Researcher: What is the target here, and what is being fitted to it?

Modeller: The target is a SEL1-like repeat protein from Escherichia coli, possibly one domain of it. SEL1-like repeats are short pairs of helices that stack side by side. The binder is an 87-residue minibinder. Everything we discuss, structures and outcomes alike, is computed from predicted complexes and judged at the binding interface; none of it is measured.

Researcher: These are the two starting sequences, each numbered from 1.

Target sequence: MLAEMYLYGTKDTIKDENHALHWYEKAARLGATEAQHQTAAMYAQGTGTKIDNKQAWMWLTIAGNNNPWIEKDALRCLMSEQDIQDAEQTAANCKRLLRI

Starting binder sequence: SLKELKKLKKKKKNIKKSIKRDKKKLKKAKKELKEAKEAGDKKKIKKAARKVVKYQYNILFLKRKLPYVEKDIKEEEEEVAEEEANN

A model of the two together, with the target as the first chain:
């Protein structure tokens, strides 16, 4: 809700991708799957942040499940095997905290 | 106002057009990636992979934006209806 206001801009708010990421990431940590996909997208594209493929991979891993608009194959081509292992370990730790 | 409503409906139409265009670009980028992998061309693989990521996530962004534009349209339709009822 607040995240979309900053990401898209409304008549009452100026578009601010950095603040949008803050709120999407907050919602993602609370277990909101759509926010997890959106946060991953923002890190993968560098929206509101510097591109961070490890963060993008982590959030896609936490979100799990098929999303018809998201696949990891292309992202894997941009990452080292060590980057993937690091992101998978971080995702596993985060999943335990979210109990998912 | 009717002008604001027309502007919002055009915004929705443009978003839908952009999604359609990005889907075509995504298909093309995926083909480029497959061909680059078959050729073993590491530079082309990374370049094509960046395109796939770009279009894939831009489609997600636009699809998530649509409901908020639709909400704005509905709210503006109600304002226009109130204005007409008061005239």
């Amino acid at each position: 809700m607040l995240a979309e206001m900053y990401l898209y801009g409304t008549k009452d708010t100026i578009k601010d991708e950095n603040h949008a990421l803050h709120w999407y990431e907050k919602a993602a940590r609370l277990g909101a799957t759509e926010a997890q996909h959106q946060t991953a997208a923002m890190y993968a594209q560098g929206t509101g942040t510097k591109i961070d493929n490890k963060q993008a991979w982590m959030w896609l891993t936490i979100a799990g499940n098929n999303n018809p608009w998201i696949e990891k194959d292309a992202l894997r081509c941009l990452m080292s095997e060590q980057d993937i292992q690091d992101a998978e370990q971080t995702a596993a730790n985060c999943k335990r905290l979210l109990r998912i | 106002s009717l002008k604001e409503l027309k502007k919002l409906k055009k915004k929705k139409k443009n978003i839908k057009k952009s999604i359609k265009r990005d889907k075509k670009k995504l298909k093309k980028a995926k083909k480029e990636l497959k061909e680059a992998k078959e050729a073993g061309d590491k530079k082309k693989i990374k370049k094509a992979a960046r395109k796939v990521v770009k279009y894939q996530y831009n489609i997600l962004f636009l699809k998530r934006k649509l409901p908020y534009v639709e909400k704005d349209i509905k709210e503006e339709e109600e304002e226009v209806a109130e204005e007409e009822a008061n005239n």

Modeller: The target's site combines helix faces, with E4, L7, Y8, Q38, A41, A44, Q45, A74, C77 and L78, and loops that include T47, P68, W69, I70 and E71. It is largely greasy, with small alanines, two large aromatics (Y8 and W69) and acids at E4 and E71. The binder's second helix supplies most of the contacts. Its first helix adds a few, including a salt bridge from K30 to the target's E71.

Researcher: Start with A49 on the binder's helix 2, which rests against the target's A74 and L78. Rate A49->V: helps, hurts, or neutral?

Modeller: Hurts, by prediction, so the template stays as it is. V49 keeps A74 and L78 and adds the target's C77, but the whole pose shifts. The binder's L33 and V52 lose A74, and I45 loses C77. The likely reason is size: valine's extra bulk seems to disturb a close fit.

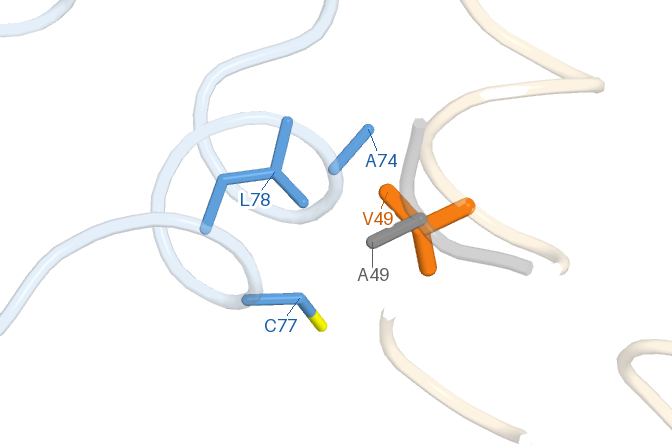
Close-up of A49->V, with the old side chain in gray, the new one in orange and the target's A74, C77 and L78 in blue. The close-ups each come from a single predicted structure, whose polar contacts are dashed; the text goes by what most predictions agree on, which may be fewer bonds.

Researcher: Next is F61, further along helix 2, against the target's L7 and Y8. Does F61->Y weaken the interaction between the binder and the target?

Modeller: No, the interaction is predicted to tighten, and Y61 joins the template. The ring still covers L7 and Y8, and the residue's backbone now hydrogen-bonds to Y8. Elsewhere, the binder's Q56 gains a hydrogen bond to E71 and Y57 gains one to T47, while three binder residues lose A74. Tyrosine keeps the aromatic ring and adds a polar group, which may suit this mixed surface, but the contacts don't show which change matters most.

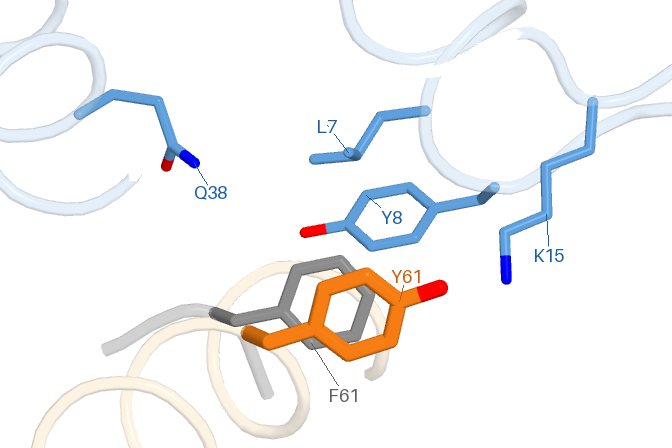
Close-up of F61->Y beside the target's L7, Y8, K15 and Q38.

Researcher: Q56 on helix 2 touches W69, I70 and E71 in the target's loop, and hydrogen-bonds to E71. Does the Q56->K mutant hold on to the target more tightly?

Modeller: Seemingly not; its predicted grip stays similar, and the template keeps Q56. K56 trades the hydrogen bonds for a salt bridge with E71, still touches W69 and gives up I70. The binder's R64 also loses its hydrogen bond to Q38. A plausible reading is that the new charge pairing roughly offsets the lost polar contacts.

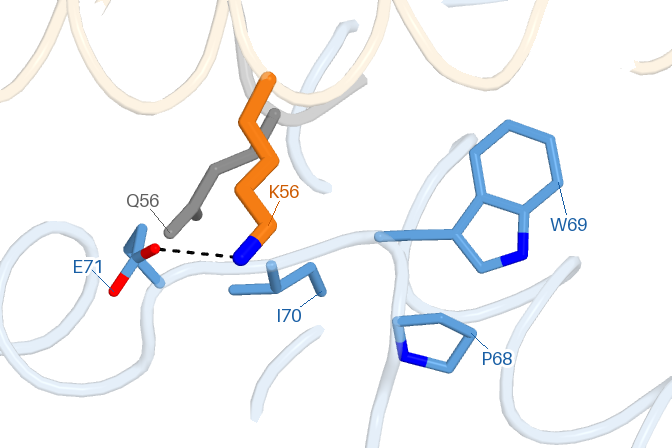
Close-up of Q56->K near the target's P68, W69, I70 and E71.

Researcher: Now a triple mutant on helix 2: Q56->F, Y61->N and K65->D. K65 lies against the target's Y8. Are these edits tolerated without loss of affinity?

Modeller: No, affinity is predicted to drop, and the template is unchanged. F56 still covers W69, I70 and E71 but loses both hydrogen bonds to E71. N61 leaves L7 and Y8 for a hydrogen bond to the target's Q45. D65 stays against Y8 without its backbone hydrogen bond. Small, polar asparagine probably can't replace an aromatic ring on a greasy patch, though the three edits can't be separated.

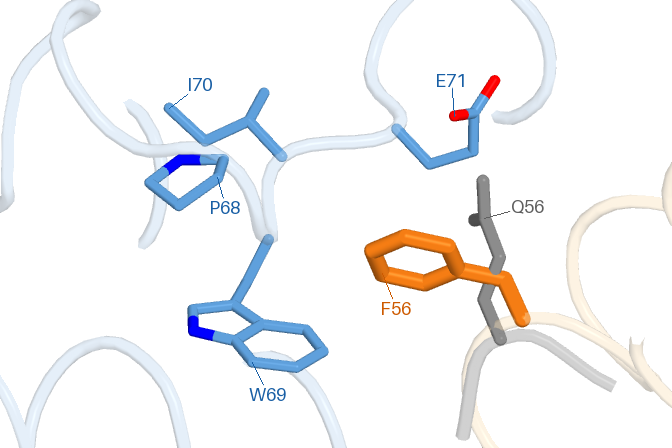
Close-up of Q56->F near the target's P68, W69, I70 and E71.

Researcher: Another triple: R50->M, Q56->E and Y61->R. R50 sits on helix 2 against the target's L78. Do these edits reduce the binder's affinity for the target?

Modeller: Yes, predicted affinity falls sharply, and the template stands. M50 keeps L78. E56 loses W69 and puts a negative charge close to the target's E71, which is also negative. R61 keeps Y8 but loses L7. Like charges repel, so E56 is a reasonable suspect, but it can't be blamed alone.

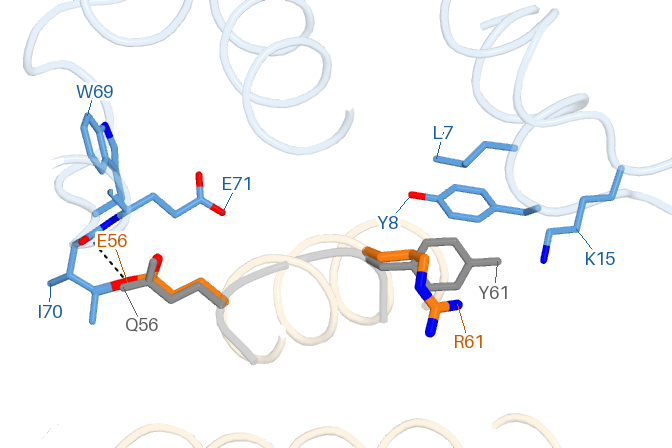
Close-up of Q56->E and Y61->R, with the target's L7, Y8, K15, W69, I70 and E71.

Researcher: Then test an acid at that position by itself. Rate Q56->D: helps, hurts, or neutral?

Modeller: Neutral, by prediction, so Q56 stays in the template. D56 loses W69 but keeps I70, and its side chain still hydrogen-bonds to the backbone of E71. The binder's L33, A49 and V53 all regain A74, which may compensate. So an acid here is not ruinous in itself, at least when it is the shorter aspartate.

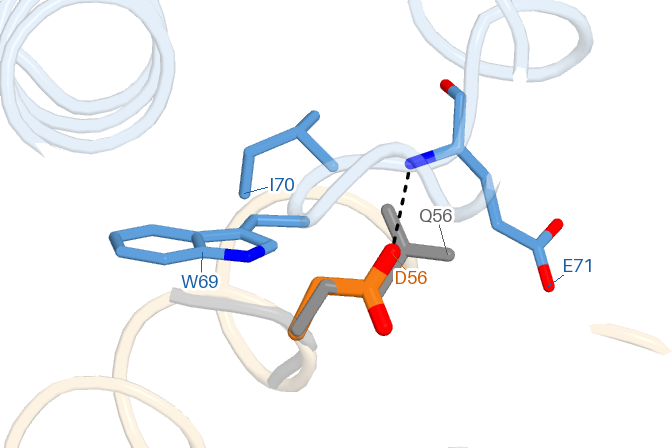
Close-up of Q56->D beside the target's W69, I70 and E71.

Researcher: Next come R50->G, Y61->H and K65->E together. Do they weaken the interaction between the binder and the target?

Modeller: Yes, the prediction is a weaker interaction, and the template is kept. H61 and E65 preserve the contacts of the residues they replace, with L7 and Y8 for H61 and with Y8 for E65. The clearest local loss is at 50, where glycine leaves only a faint contact with L78. Glycine has no side chain and tends to loosen helices, which may contribute, but the contacts don't settle which edit does the harm.

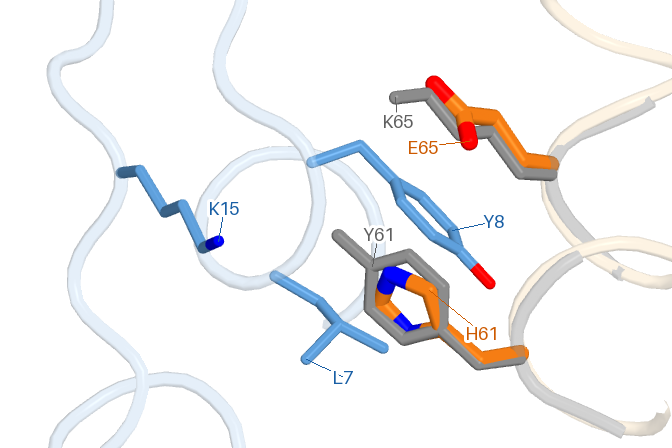
Close-up of Y61->H and K65->E near the target's L7, Y8 and K15.

Researcher: What about V53->A, R64->K and Y68->P? All three are on helix 2: V53 meets the target's A44, R64 pairs with E34 and Q38, and Y68 lies on E4 and Y8. Does this mutant hold on to the target more tightly?

Modeller: Seemingly not; its predicted grip loosens drastically, and the template remains. The model no longer settles on a trustworthy placement, so there are no new contacts to interpret. Proline usually disrupts a helix, which makes Y68->P the natural suspect, though nothing here isolates it.

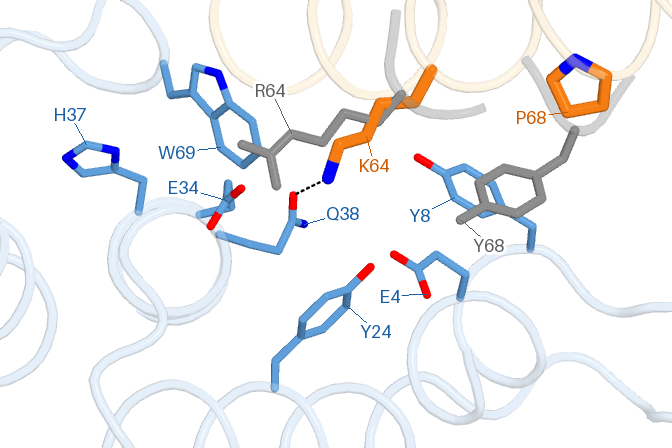
Close-up of R64->K and Y68->P, with the target's E4, Y8, Y24, E34, H37, Q38 and W69.

Researcher: Now K30->R on helix 1, with L60->V and Y68->Q on helix 2. L60 touches the target's W69. Is this set tolerated without loss of affinity?

Modeller: Yes, and predicted affinity even improves, so all three edits enter the template. R30 keeps the salt bridge with E71 and lies more fully against it. V60 stays on W69. Q68 gives up E4 and retains only light contact with Y8 and G9. The binder's Q56 loses its hydrogen bonds to E71, yet L33 and A49 regain A74. Arginine's broad charged group may suit E71, but the gain belongs to the set.

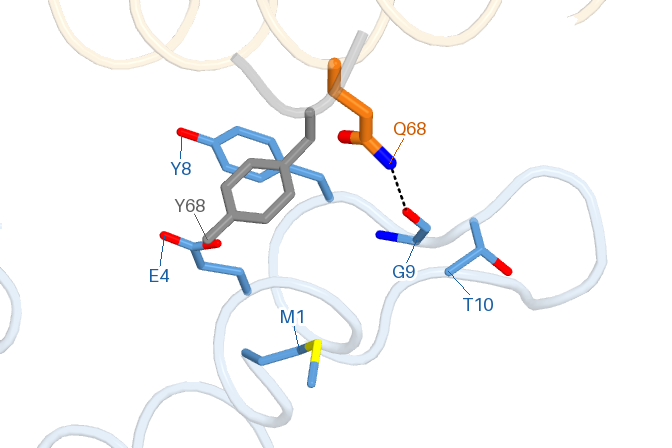
Close-up of Y68->Q near the target's M1, E4, Y8, G9 and T10.

Researcher: With that template, Q56->K returns, alongside K74->A and E75->D near the end of helix 2, where neither residue has a steady target contact. Do these edits reduce the binder's affinity for the target?

Modeller: No, affinity is predicted to increase, and all three edits are carried forward. K56 gives up a hydrogen bond to the backbone of P68, stays on W69 and now reaches E71. A positive charge near that acid is favorable in principle. Still, Q56->K alone was neutral in an earlier template, and positions 74 and 75 touch nothing before or after, so the source of the gain is unclear.

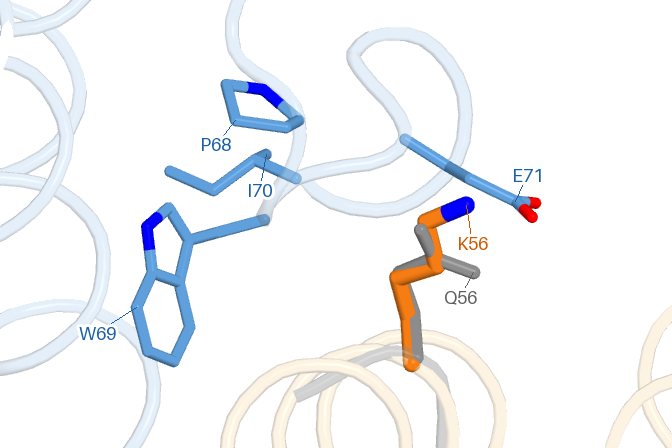
Close-up of Q56->K in the later template, with the target's P68, W69, I70 and E71.

Researcher: Position 68 can now be checked alone, with tyrosine restored. Rate Q68->Y: helps, hurts, or neutral?

Modeller: Neutral, by prediction; the template keeps Q68. Y68 adds the target's E4 to the existing contact with Y8, while the binder's Y61 loses its backbone hydrogen bond to Y8. The gain and the loss may cancel. It seems either side chain serves here.

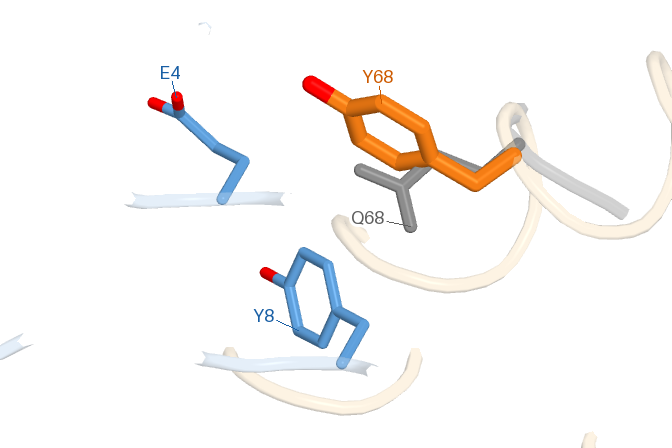
Close-up of Q68->Y beside the target's E4 and Y8.

Researcher: Consider Y57->S, V60->Y and R64->F on helix 2. Y57 lies among the target's A41, Q45, T47 and W69, with a hydrogen bond to T47; V60 and R64 both touch W69. Do these edits weaken the interaction between the binder and the target?

Modeller: Yes, the predicted interaction weakens severely, and the template holds. S57 keeps only Q45. Y60 does gain contacts with H37 and Q38 and a hydrogen bond to the backbone of E34, but F64 leaves W69 for faint contact with Y8 and E34. Serine is too small to fill tyrosine's space, a likely part of the loss, though the edits came together.

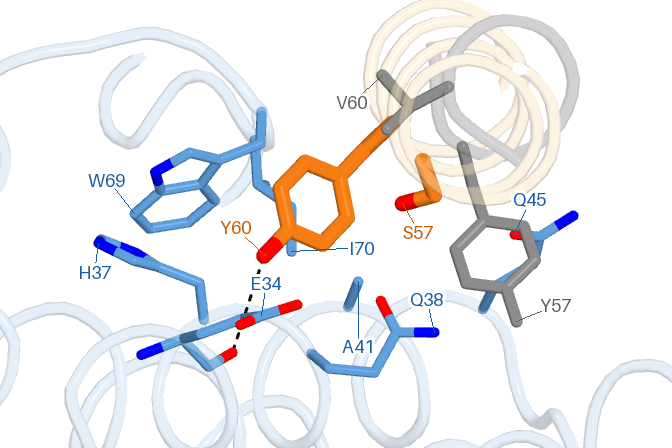
Close-up of Y57->S and V60->Y, with the target's E34, H37, Q38, A41, Q45, W69 and I70.

Researcher: D22 is on helix 1, away from the target. Does the D22->N mutant hold on to the target more tightly?

Modeller: Seemingly not; its predicted grip stays similar, and D22 remains in the template. Neither residue has a steady target contact, so removing this charge probably has little to act on.

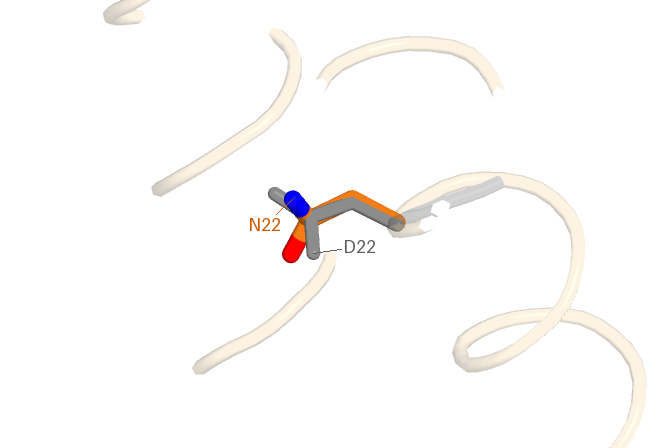
Close-up of D22->N, where no target residue is close enough to be drawn.

Researcher: Back to position 57, this time alone and with a greasy replacement. Is Y57->L tolerated without loss of affinity?

Modeller: No, a large loss of affinity is predicted, and the template keeps Y57. L57 still covers A41, Q45 and W69, and even adds A44 and I70. What goes is T47, including the hydrogen bond. The binder's R50 also loses I51, and K56 loses E71. Greasy contact alone seems insufficient; leucine lacks both tyrosine's polar group and its aromatic ring.

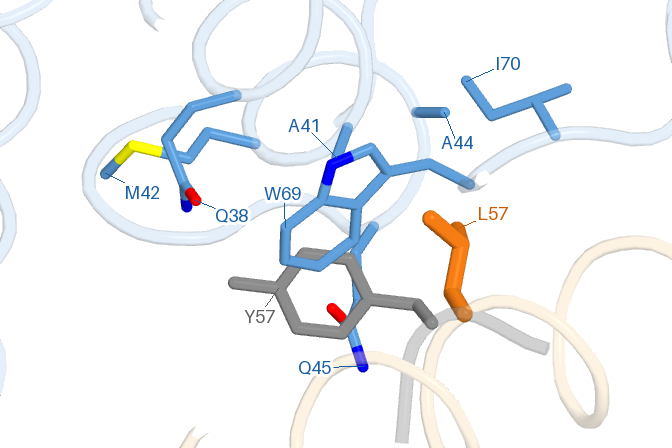
Close-up of Y57->L among the target's Q38, A41, M42, A44, Q45, W69 and I70.

Researcher: Now K11->Q on the binder's helix 1, G40->K in the loop between the helices, and Q68->Y again. The first two positions have no steady target contact. Do these edits reduce the binder's affinity for the target?

Modeller: No, predicted affinity seems steady, and the template is unchanged. Positions 11 and 40 still touch nothing. Y68 again adds E4, and Y61 again loses its backbone hydrogen bond to Y8. The binder's E79 also forms a salt bridge with the target's own K11. This fits the neutral result for Q68->Y alone.

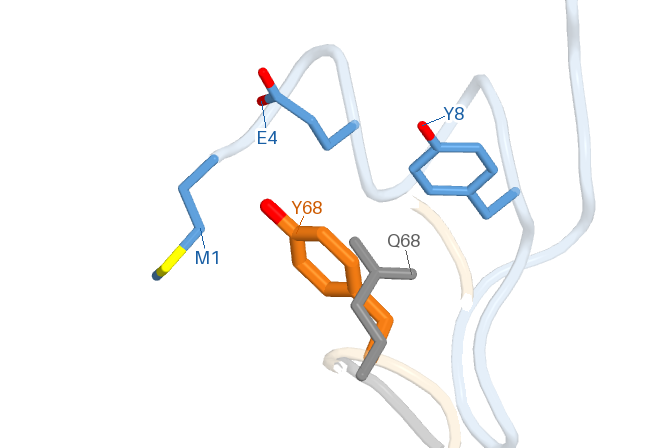
Close-up of Q68->Y in the triple mutant, near the target's M1, E4 and Y8.

Researcher: Consider R30->N and K37->V on helix 1 with A49->W on helix 2. K37 only grazes the target's C77. Rate the set: helps, hurts, or neutral?

Modeller: Hurts, and badly, by prediction; the template is retained. The model finds no dependable placement, so the new contacts can't be read. Tryptophan is far larger than the alanine it replaces against A74 and L78, and asparagine lacks the charge that pairs with E71. Either could contribute, but the set doesn't separate them.

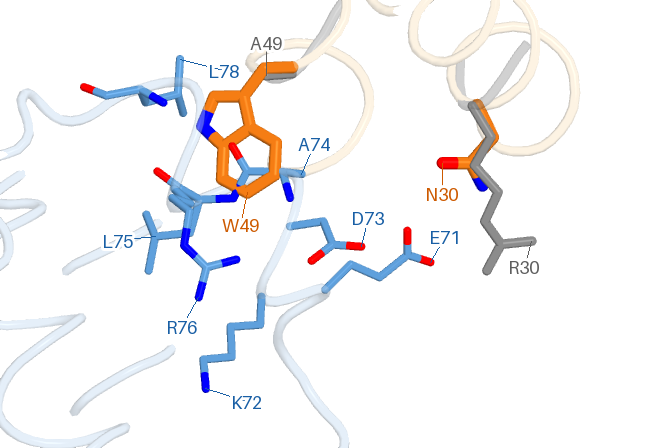
Close-up of R30->N and A49->W laid onto the earlier design's pose, with the target's E71, K72, D73, A74, L75, R76 and L78.

Researcher: So which design stands as the overall best?

Modeller: It is the mutant that brought in K56, A74 and D75, on top of Y61, R30, V60 and Q68. It is predicted to bind far better than the starting design, with a confidently modelled interface.

Final binder sequence: SLKELKKLKKKKKNIKKSIKRDKKKLKKARKELKEAKEAGDKKKIKKAARKVVKYKYNIVYLKRKLPQVEKDIADEEEEVAEEEANN

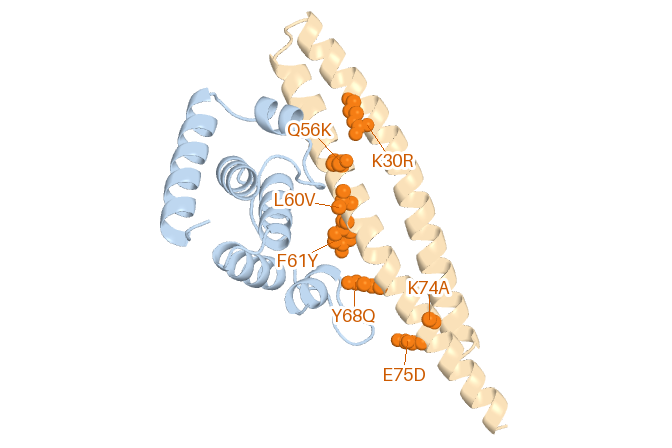
The whole final complex, with the target in pale blue, the binder in pale orange and the side chains that differ from the start as orange spheres.

Researcher: What does this target want from a binder?

Modeller: The predictions favor a helix with tyrosines at 57 and 61. Y57 has the clearest case: leucine alone is costly, and serine appears in a failed set. At 61, tyrosine beats phenylalanine directly, while asparagine, arginine and histidine appear only in losing sets. Position 49 should stay small beside A74 and L78, since valine alone hurts and tryptophan sits in a failed set.

Near E71, a positive charge at 30 is favored. Position 56 is more forgiving: glutamine, lysine and aspartate score alike when swapped singly, though lysine is in the best design. Glutamate and phenylalanine there appear only in losing sets.

R50 is worth keeping, since it hydrogen-bonds to N53 and the backbone of A44; methionine and glycine there come only in losing sets. The same caution covers K65, where both acids tried were in losing sets, and R64, where lysine and phenylalanine were. Position 68 accepts glutamine or tyrosine, but proline within the helix is best avoided. Positions that don't touch the target, such as 11, 22 and 40, appear free to vary, at least for the edits tried.